# A two-helix minibinder at a tyrosine-lined site of a bacterial deacetylase

A loop tyrosine, offering both an aromatic face and a polar hydroxyl, marks this site on a bacterial NAD-dependent protein deacetylase. Structures and binding effects here are computed, and experiments might show otherwise.

Target sequence: MEEERKIEELQRLIDTHENIVFFGGAGVSTESGIPDFRSVDGLYHQKYDVPPETILSHSYFLRYPEKFYAFYRDKMLPVGAKPNAAHKKLAELEAAGKLKAVVTQNIDGLHQAAGSRVVYELHGSTHRNYCMKCGAACDTELVRKSSGVPRCEKCGGMIKPDVVLYEESLNEKVLDGAIRAIAAADLLIVGGTSLAVYPAAGLLQYFRGDALVLINKGATPMDNNADLLIQQPIGQVLGSIKVR

Starting design, a 70-residue minibinder: DDAWFDDLEERLRRLFLREVEDLEEEYEEARRRPDDDDDEYFTEQDFKAMLASLGEHYKQFMRAVRRLRQ

Here is the predicted structure of the unmutated complex.
Amino acid sequence: MEEERKIEELQRLIDTHENIVFFGGAGVSTESGIPDFRSVDGLYHQKYDVPPETILSHSYFLRYPEKFYAFYRDKMLPVGAKPNAAHKKLAELEAAGKLKAVVTQNIDGLHQAAGSRVVYELHGSTHRNYCMKCGAACDTELVRKSSGVPRCEKCGGMIKPDVVLYEESLNEKVLDGAIRAIAAADLLIVGGTSLAVYPAAGLLQYFRGDALVLINKGATPMDNNADLLIQQPIGQVLGSIKVR
Amino acid sequence: DDAWFDDLEERLRRLFLREVEDLEEEYEEARRRPDDDDDEYFTEQDFKAMLASLGEHYKQFMRAVRRLRQ
Repeated sequence: MEEERKIEELQRLIDTHENIVFFGGAGVSTESGIPDFRSVDGLYHQKYDVPPETILSHSYFLRYPEKFYAFYRDKMLPVGAKPNAAHKKLAELEAAGKLKAVVTQNIDGLHQAAGSRVVYELHGSTHRNYCMKCGAACDTELVRKSSGVPRCEKCGGMIKPDVVLYEESLNEKVLDGAIRAIAAADLLIVGGTSLAVYPAAGLLQYFRGDALVLINKGATPMDNNADLLIQQPIGQVLGSIKVR
Repeated sequence: DDAWFDDLEERLRRLFLREVEDLEEEYEEARRRPDDDDDEYFTEQDFKAMLASLGEHYKQFMRAVRRLRQ
């Protein structure tokens, strides 16, 4: 009943705004079978000899690339993940001219697989890899099938995934695109993330539009900043929206 | 509007300083754990690298403010 009113208000906001941007994190892809590394039940709380934030750092990658890639293939390259209702609805909204961009912390490529065309991947993508020596592109299936450290077929250099690790700078072109989209938005919908820290919390500061909607299963530090707060699974919420 | 951009810069600075404080506290807590296997967990080198990374992200955002302001 109260939740039905909130979903009706979300529908009204989408119907009455023309410059919508979506910002999303790991919670958008949990219904596709990709764990939220930062949740209580996520990867960070599983038993592991080294914390994931250490394993997923630039310095660890350079010093222990064999251990990095063992973890990366095991935990970061899911098999058979498909777009869920949230990804699909966002693509539908874009196709209708309502949603102008997706900004995502996710690296899984599922927004694009659902048909979204304007996607700012703040942390890059597991679907792109490059040789650190010569820059040659490397297919993710070669990384997935390798044992140990994948090497460039042209020059023998070490392959790196196009994923922003801890200690690494964000891509400035991607960051600028995300910021300009958010600063121009009249409606910002945030889903599947707490917005607690940089870069997510920093991006929020650029929003100056009419309404901020937060969709997250659990409480977040930013709940009081939202014009509309919906505490339900994002696939259910977005799946119920009609594209008019 | 120059005033909105000045406020944005201040909000970004306050956010950065809060995260620095949180990272410092996390590091101090890690140093106090008597029975943890500390040799691979949140070393001084990890803390310094994370702090430098946070600083770089803050600088990236501040450069973006300047580009957006014009």

Binder helix 1 runs past that tyrosine, target Y198, and past Q205 and Y206. Helix 2 places F61 among target L175, I179, Y198 and Y206, and borders acidic E167, E172 and D176. Replacements always refer to the binder, and each variant is built on and compared with the best design so far.

## The Y198 loop and the acidic edge

E19W+S53N+L68D is predicted to be very harmful. In helix 1, W19 lacks the glutamate's hydrogen bond to the target Y198 backbone, and binder L12 and L15 lose that tyrosine. In helix 2, N53 adds a backbone bond at target E168, but D68 gives up the leucine's packing on R180 and Y206. Lost nonpolar contact may outweigh the polar gain.

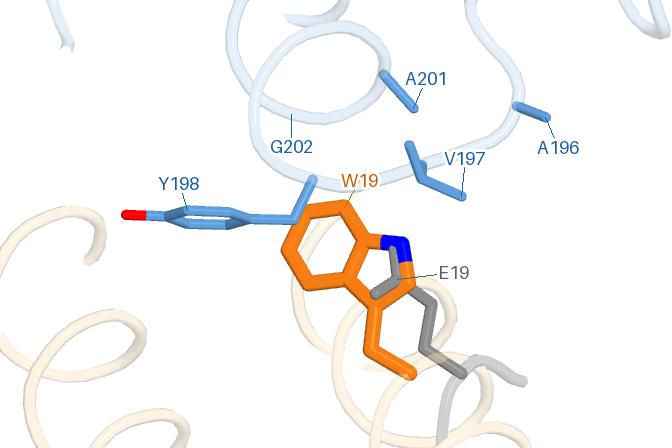
E19W near target V197, Y198 and A201, with the old side chain gray, the new one orange and target residues blue. The close-ups each come from a single predicted structure, whose polar contacts are dashed; some don't hold up in repeat predictions, and the text doesn't count them.

Predicted affinity is far lower with E19N+S53T+E56Q+F61N. No reliable pose emerges, so new contacts cannot be read. A small, polar asparagine plausibly suits the nonpolar surroundings of binder F61 poorly, although it is not tested alone.

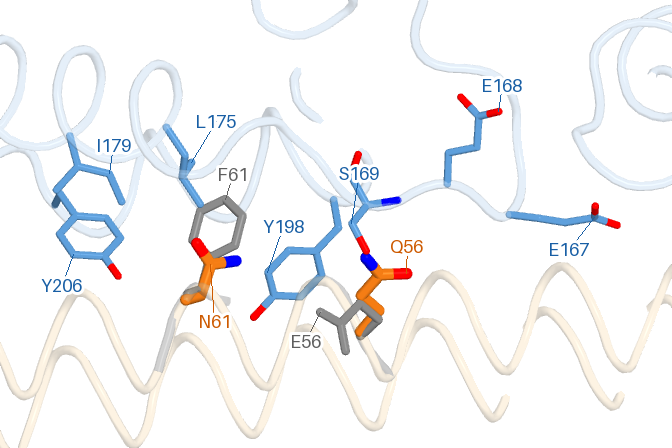
F61N and E56Q, laid onto the earlier pose, near target E167, L175, Y198 and Y206.

E19A+R33N+E56K is predicted to be harmless, with no clear gain. K56 replaces a glutamate near acidic target E172 and bonds to the E167 backbone, while loop position 33 stays unengaged. A19 only grazes target V197, suggesting that the bond from E19 is dispensable. The starting design is kept.

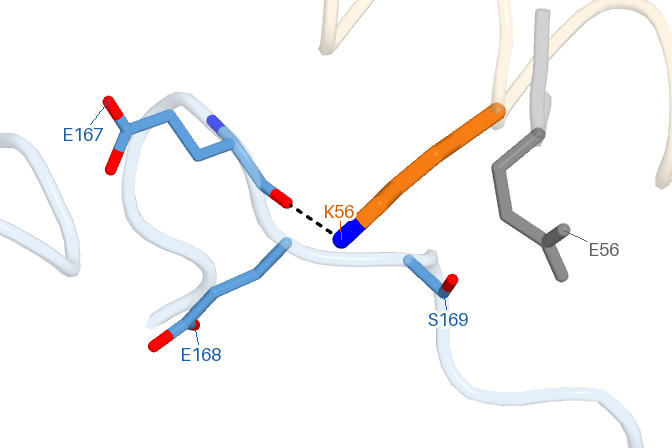
E56K beside target E167, E168 and S169.

With L8M+R11K+E19M+L54Y, predicted affinity is lower. M8 and M19 preserve their predecessors' packing, but K11 loses the arginine's hydrogen bonds to target Q205, and M19 the bond to Y198. In helix 2, Y54 rests on target V197 instead of Y198. Binder L12 also leaves both target tyrosines, which may contribute.

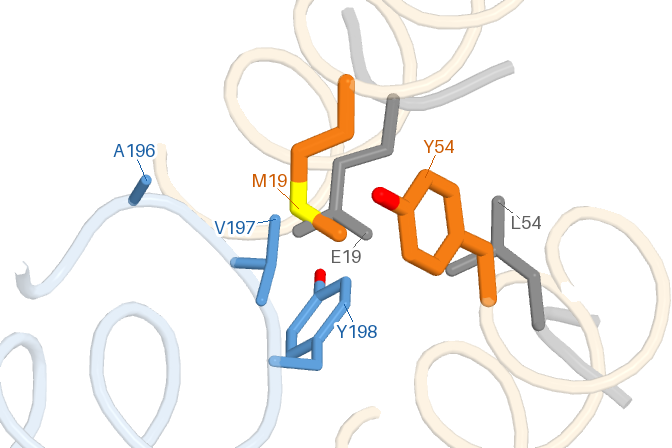
E19M and L54Y beside target A196, V197 and Y198.

L8V+E19V+L54W leaves predicted affinity essentially unchanged. V8 retains target Y206 but not Q205, and V19 and W54 meet V197 instead of packing on Y198. Binder F16, H57 and Y58 now pack against that tyrosine, perhaps compensating. The variant is not carried forward.

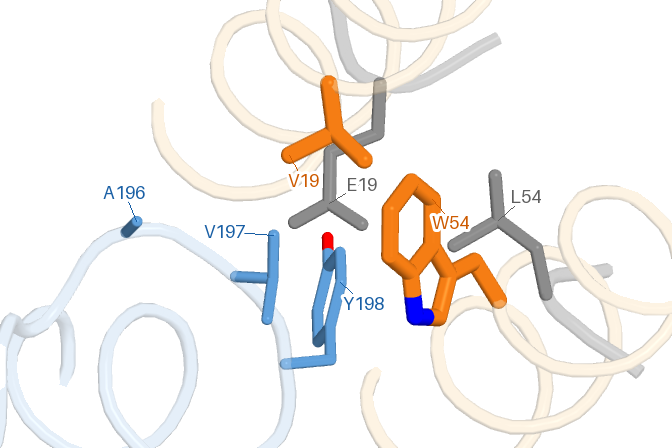
E19V and L54W beside target A196, V197 and Y198.

A large drop in predicted affinity follows E56Y+R63P+L68F. Y56 makes little contact, and F68 trades target Y206 for I179 and A183. P63 removes a salt bridge to target E172, to which binder Q60 also stops bonding. Proline lacks a backbone NH and may additionally distort helix 2.

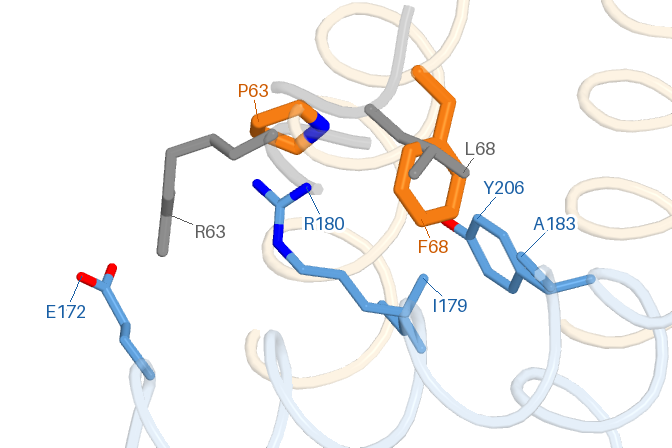
L68F and R63P near target E172, I179, R180, A183 and Y206.

## The surface between Y198 and Y206

R11Y+H57M+F61H is predicted to be harmless, though not helpful, and is set aside. Y11 packs against target Q205 instead of hydrogen bonding, and M57 moves from E168 and L170 to Y198. H61 exchanges the phenylalanine's broad packing for a hydrogen bond and packing at target Y206, while binder L12 loses Y198 and Q205. The contacts do not explain why so much loss is tolerated.

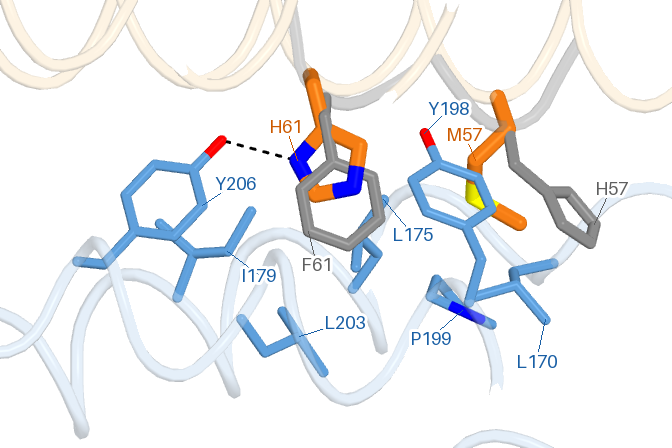
F61H and H57M near target L170, L175, Y198 and Y206.

L15T+E19Q+R67A+L68Q is predicted to be harmful. In helix 1, T15 keeps target Y198 but loses A201, and Q19 still bonds to the loop backbone. At the end of helix 2, A67 cannot form the arginine's salt bridges to target E172 and D176, and Q68 only brushes Y206. Weaker anchoring at this end is a possible cause.

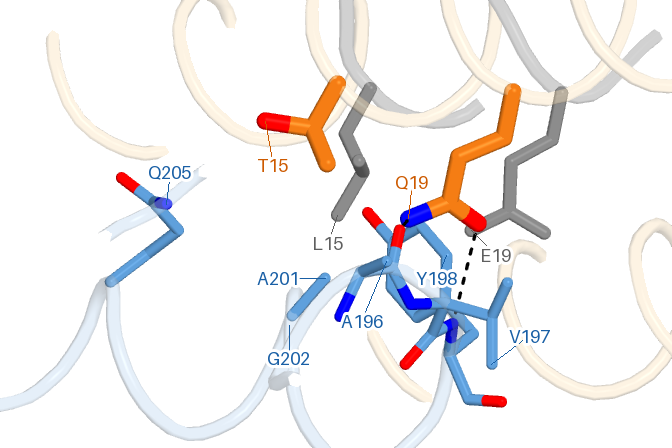
E19Q and L15T near target V197, Y198, A201 and Q205.

For L12F+F16I+E40V+Y58I, predicted affinity is much lower. I16 and I58 remain marginal to target Y198, and V40 gains target P51 as binder Y41 loses it. F12 keeps target G202, Q205 and Y206 but loses both packing and a backbone hydrogen bond at Y198. The rigid ring may fit here less well than leucine.

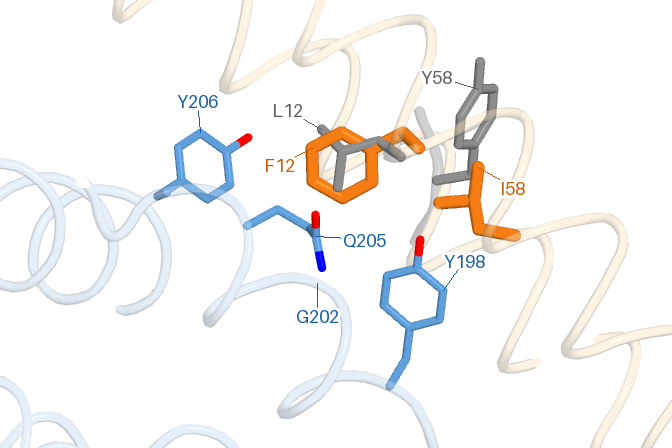
L12F and Y58I near target Y198, G202, Q205 and Y206.

F16Y+E19M+E56L is predicted to be strongly harmful. Y16 finds no stable contact, M19 packs on target Y198 and A201 without the glutamate's bond, and L56 leans on E168. Binder L12 loses Y198 and W4 loses Y206, suggesting a poorer seating of helix 1.

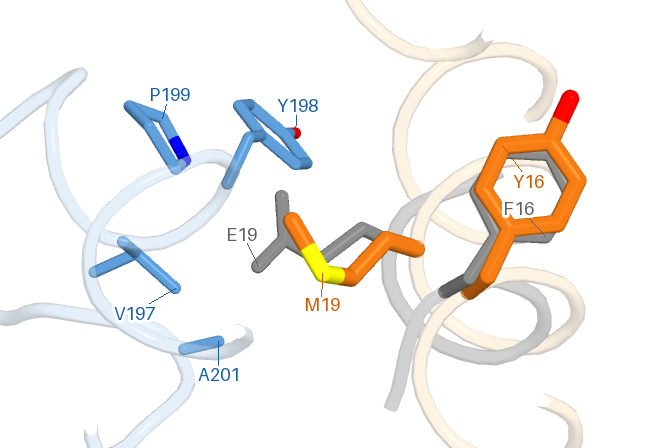
E19M and F16Y, with the old binder laid onto the new pose, near target V197, Y198 and A201.

F16Y+F42D+F61L is predicted to be helpful, and becomes the best design so far. Y16 now packs on target Y198, which F16 only grazed, so the same replacement behaves differently in different company. L61 keeps target L175, Y198, G202 and Y206 while releasing I179, P199 and L203. D42 makes no steady contact, but binder E40 gains a hydrogen bond to target Y60 and a salt bridge to target K67. No single replacement can be credited.

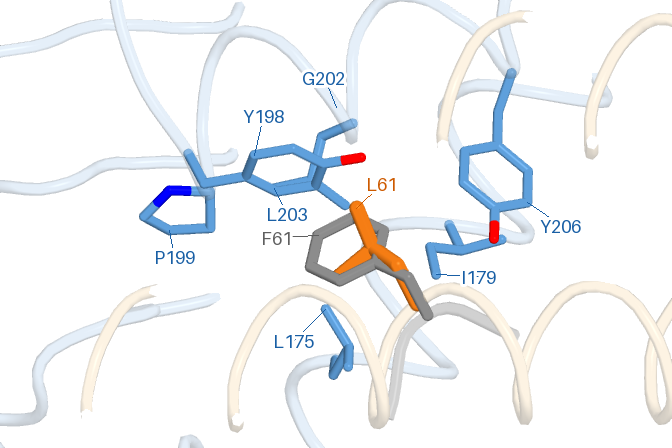
F61L among target L175, I179, Y198, G202 and Y206.

## The P51 patch and the central contacts

Predicted affinity is higher with R33N+D46V+A52T+E56K, making it the best design so far. V46 swaps a hydrogen bond to target T54 for packing on target P51 and E53. Position 52, previously unengaged, now packs on target E167, and K56 shifts from S169 to that glutamate. N33 stays unengaged. Binder D42 gains target P51 and binder M50 gains Y166, although the recent E40 contacts disappear. Since R33N and E56K appeared in a neutral variant, V46 and T52 are plausible contributors, but the background also differs.

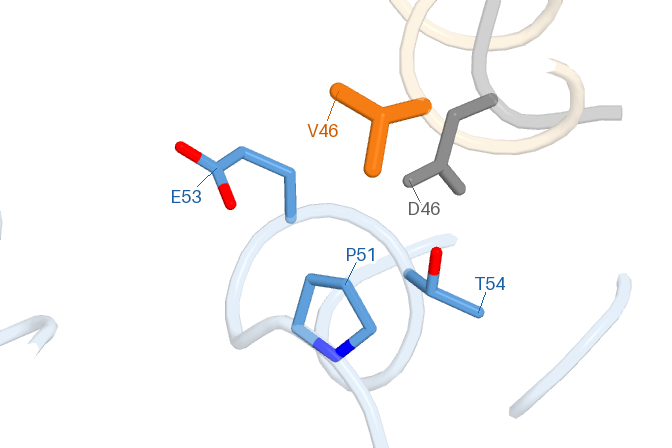
D46V beside target P51, E53 and T54.

R11L+L12V+Q45Y is predicted to be harmful. Y45 turns a faint contact with target T54 into packing and adds hydrogen bonds to target S57, S59 and Y60. However, L11 loses the arginine's bonds to Q205, and the shorter V12 hardly reaches Y198, G202 or Y206. Peripheral gains apparently cannot offset these losses.

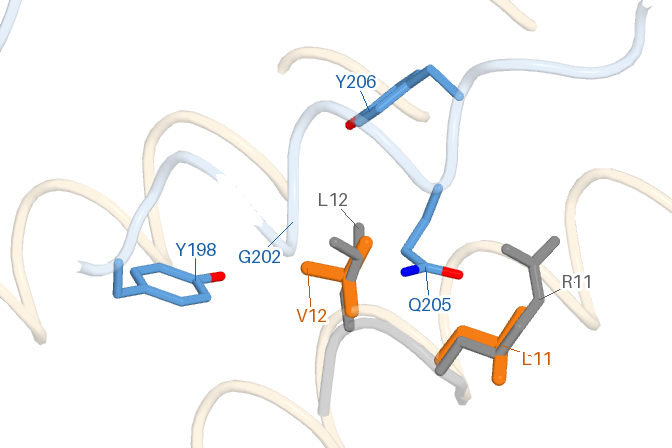
L12V and R11L near target Y198, G202, Q205 and Y206.

D37L+S53I+H57V gives a much lower predicted affinity. Loop residue L37 stays unengaged, while I53 and V57 replace hydrogen bonds to the target E167 and E168 backbone with packing. Binder L12 loses its bond to Y198, and L15 and Y16 their packing there. Both β-branched residues are relatively poor helix formers, which may contribute.

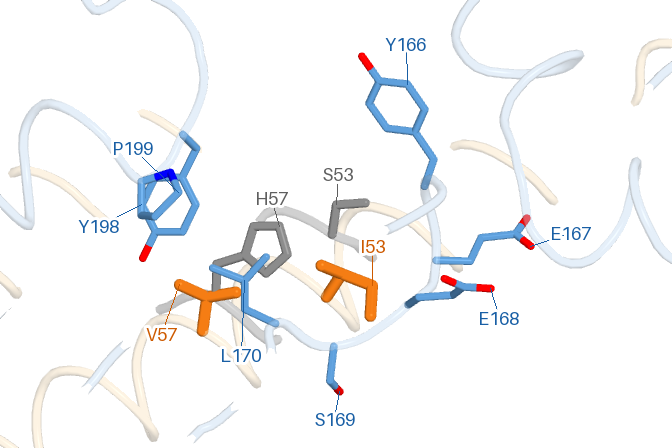
H57V and S53I near target E167, E168, L170 and Y198.

L8Y+Y16R+D38L is predicted to be severely harmful. Loop residue L38 moves from a faint contact with target H45 onto target P51, but Y8 loses Q205 and R16 leaves Y198. Binder W4, L12 and L15 also lose tyrosine contacts, consistent with a loosened helix 1.

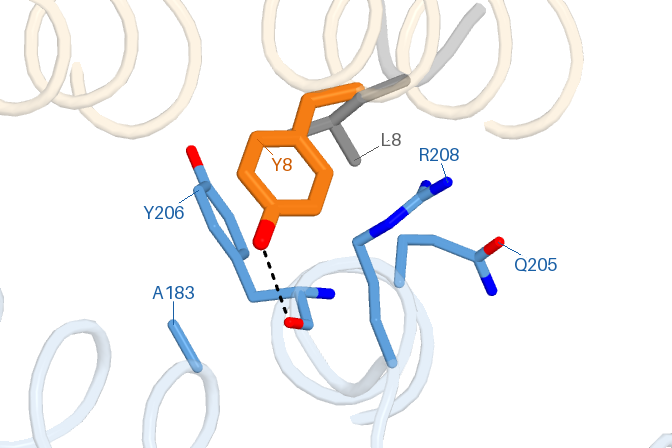
L8Y near target Q205, Y206 and R208.

With L8W+T52R+L61V, predicted affinity is far lower. R52 adds a salt bridge to target E167, but W8 loses Y206, as do binder W4 and L12. V61 retains a backbone bond to Y206 but none of the leucine's packing, so valine may be too short here.

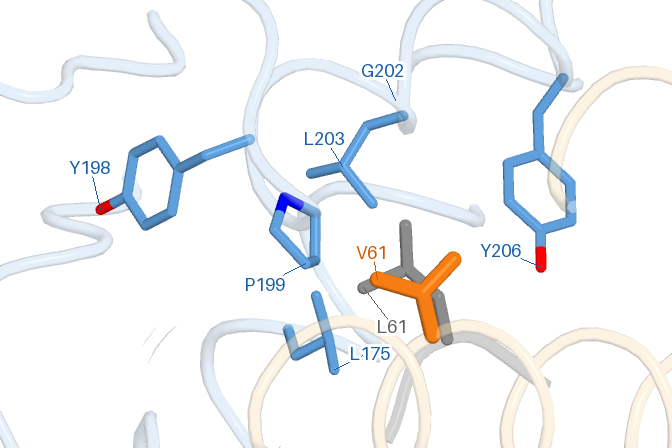
L61V among target L175, Y198, G202 and Y206.

## What the target wants

The best design overall carries F16Y+R33N+F42D+D46V+A52T+E56K+F61L. Its modelled interface is confident, and its predicted affinity is higher than that of the start.

Final design: DDAWFDDLEERLRRLYLREVEDLEEEYEEARRNPDDDDDEYDTEQVFKAMLTSLGKHYKQLMRAVRRLRQ

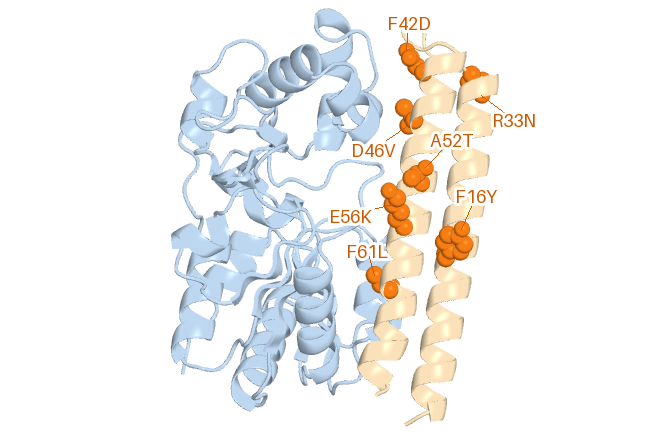
The final complex, with the target pale blue, the binder pale orange and side chains that differ from the start as orange spheres.

Replacements are tested only in groups, so these preferences are inferences. The predictions favor nonpolar coverage of target Y198 and Y206 by binder W4, L8, L12, L15, Y16, L61 and L68. Leucine suits position 12 better than phenylalanine or valine. Position 61 accepts leucine, phenylalanine or histidine, whereas smaller valine and asparagine appear only in poor variants. Position 19 tolerates alanine or valine.

Along the target's acidic edge, the predictions favor S53 and H57 bonding to the backbone, Q60 bonding to E172, and R63 and R67 forming salt bridges. T52 and K56 beside target E167, and V46 on target P51, extend the interface.

They disfavor proline within helix 2, large aromatics at position 8, polar or bulkier replacements of L68, and peripheral contacts gained while packing on the two target tyrosines is lost.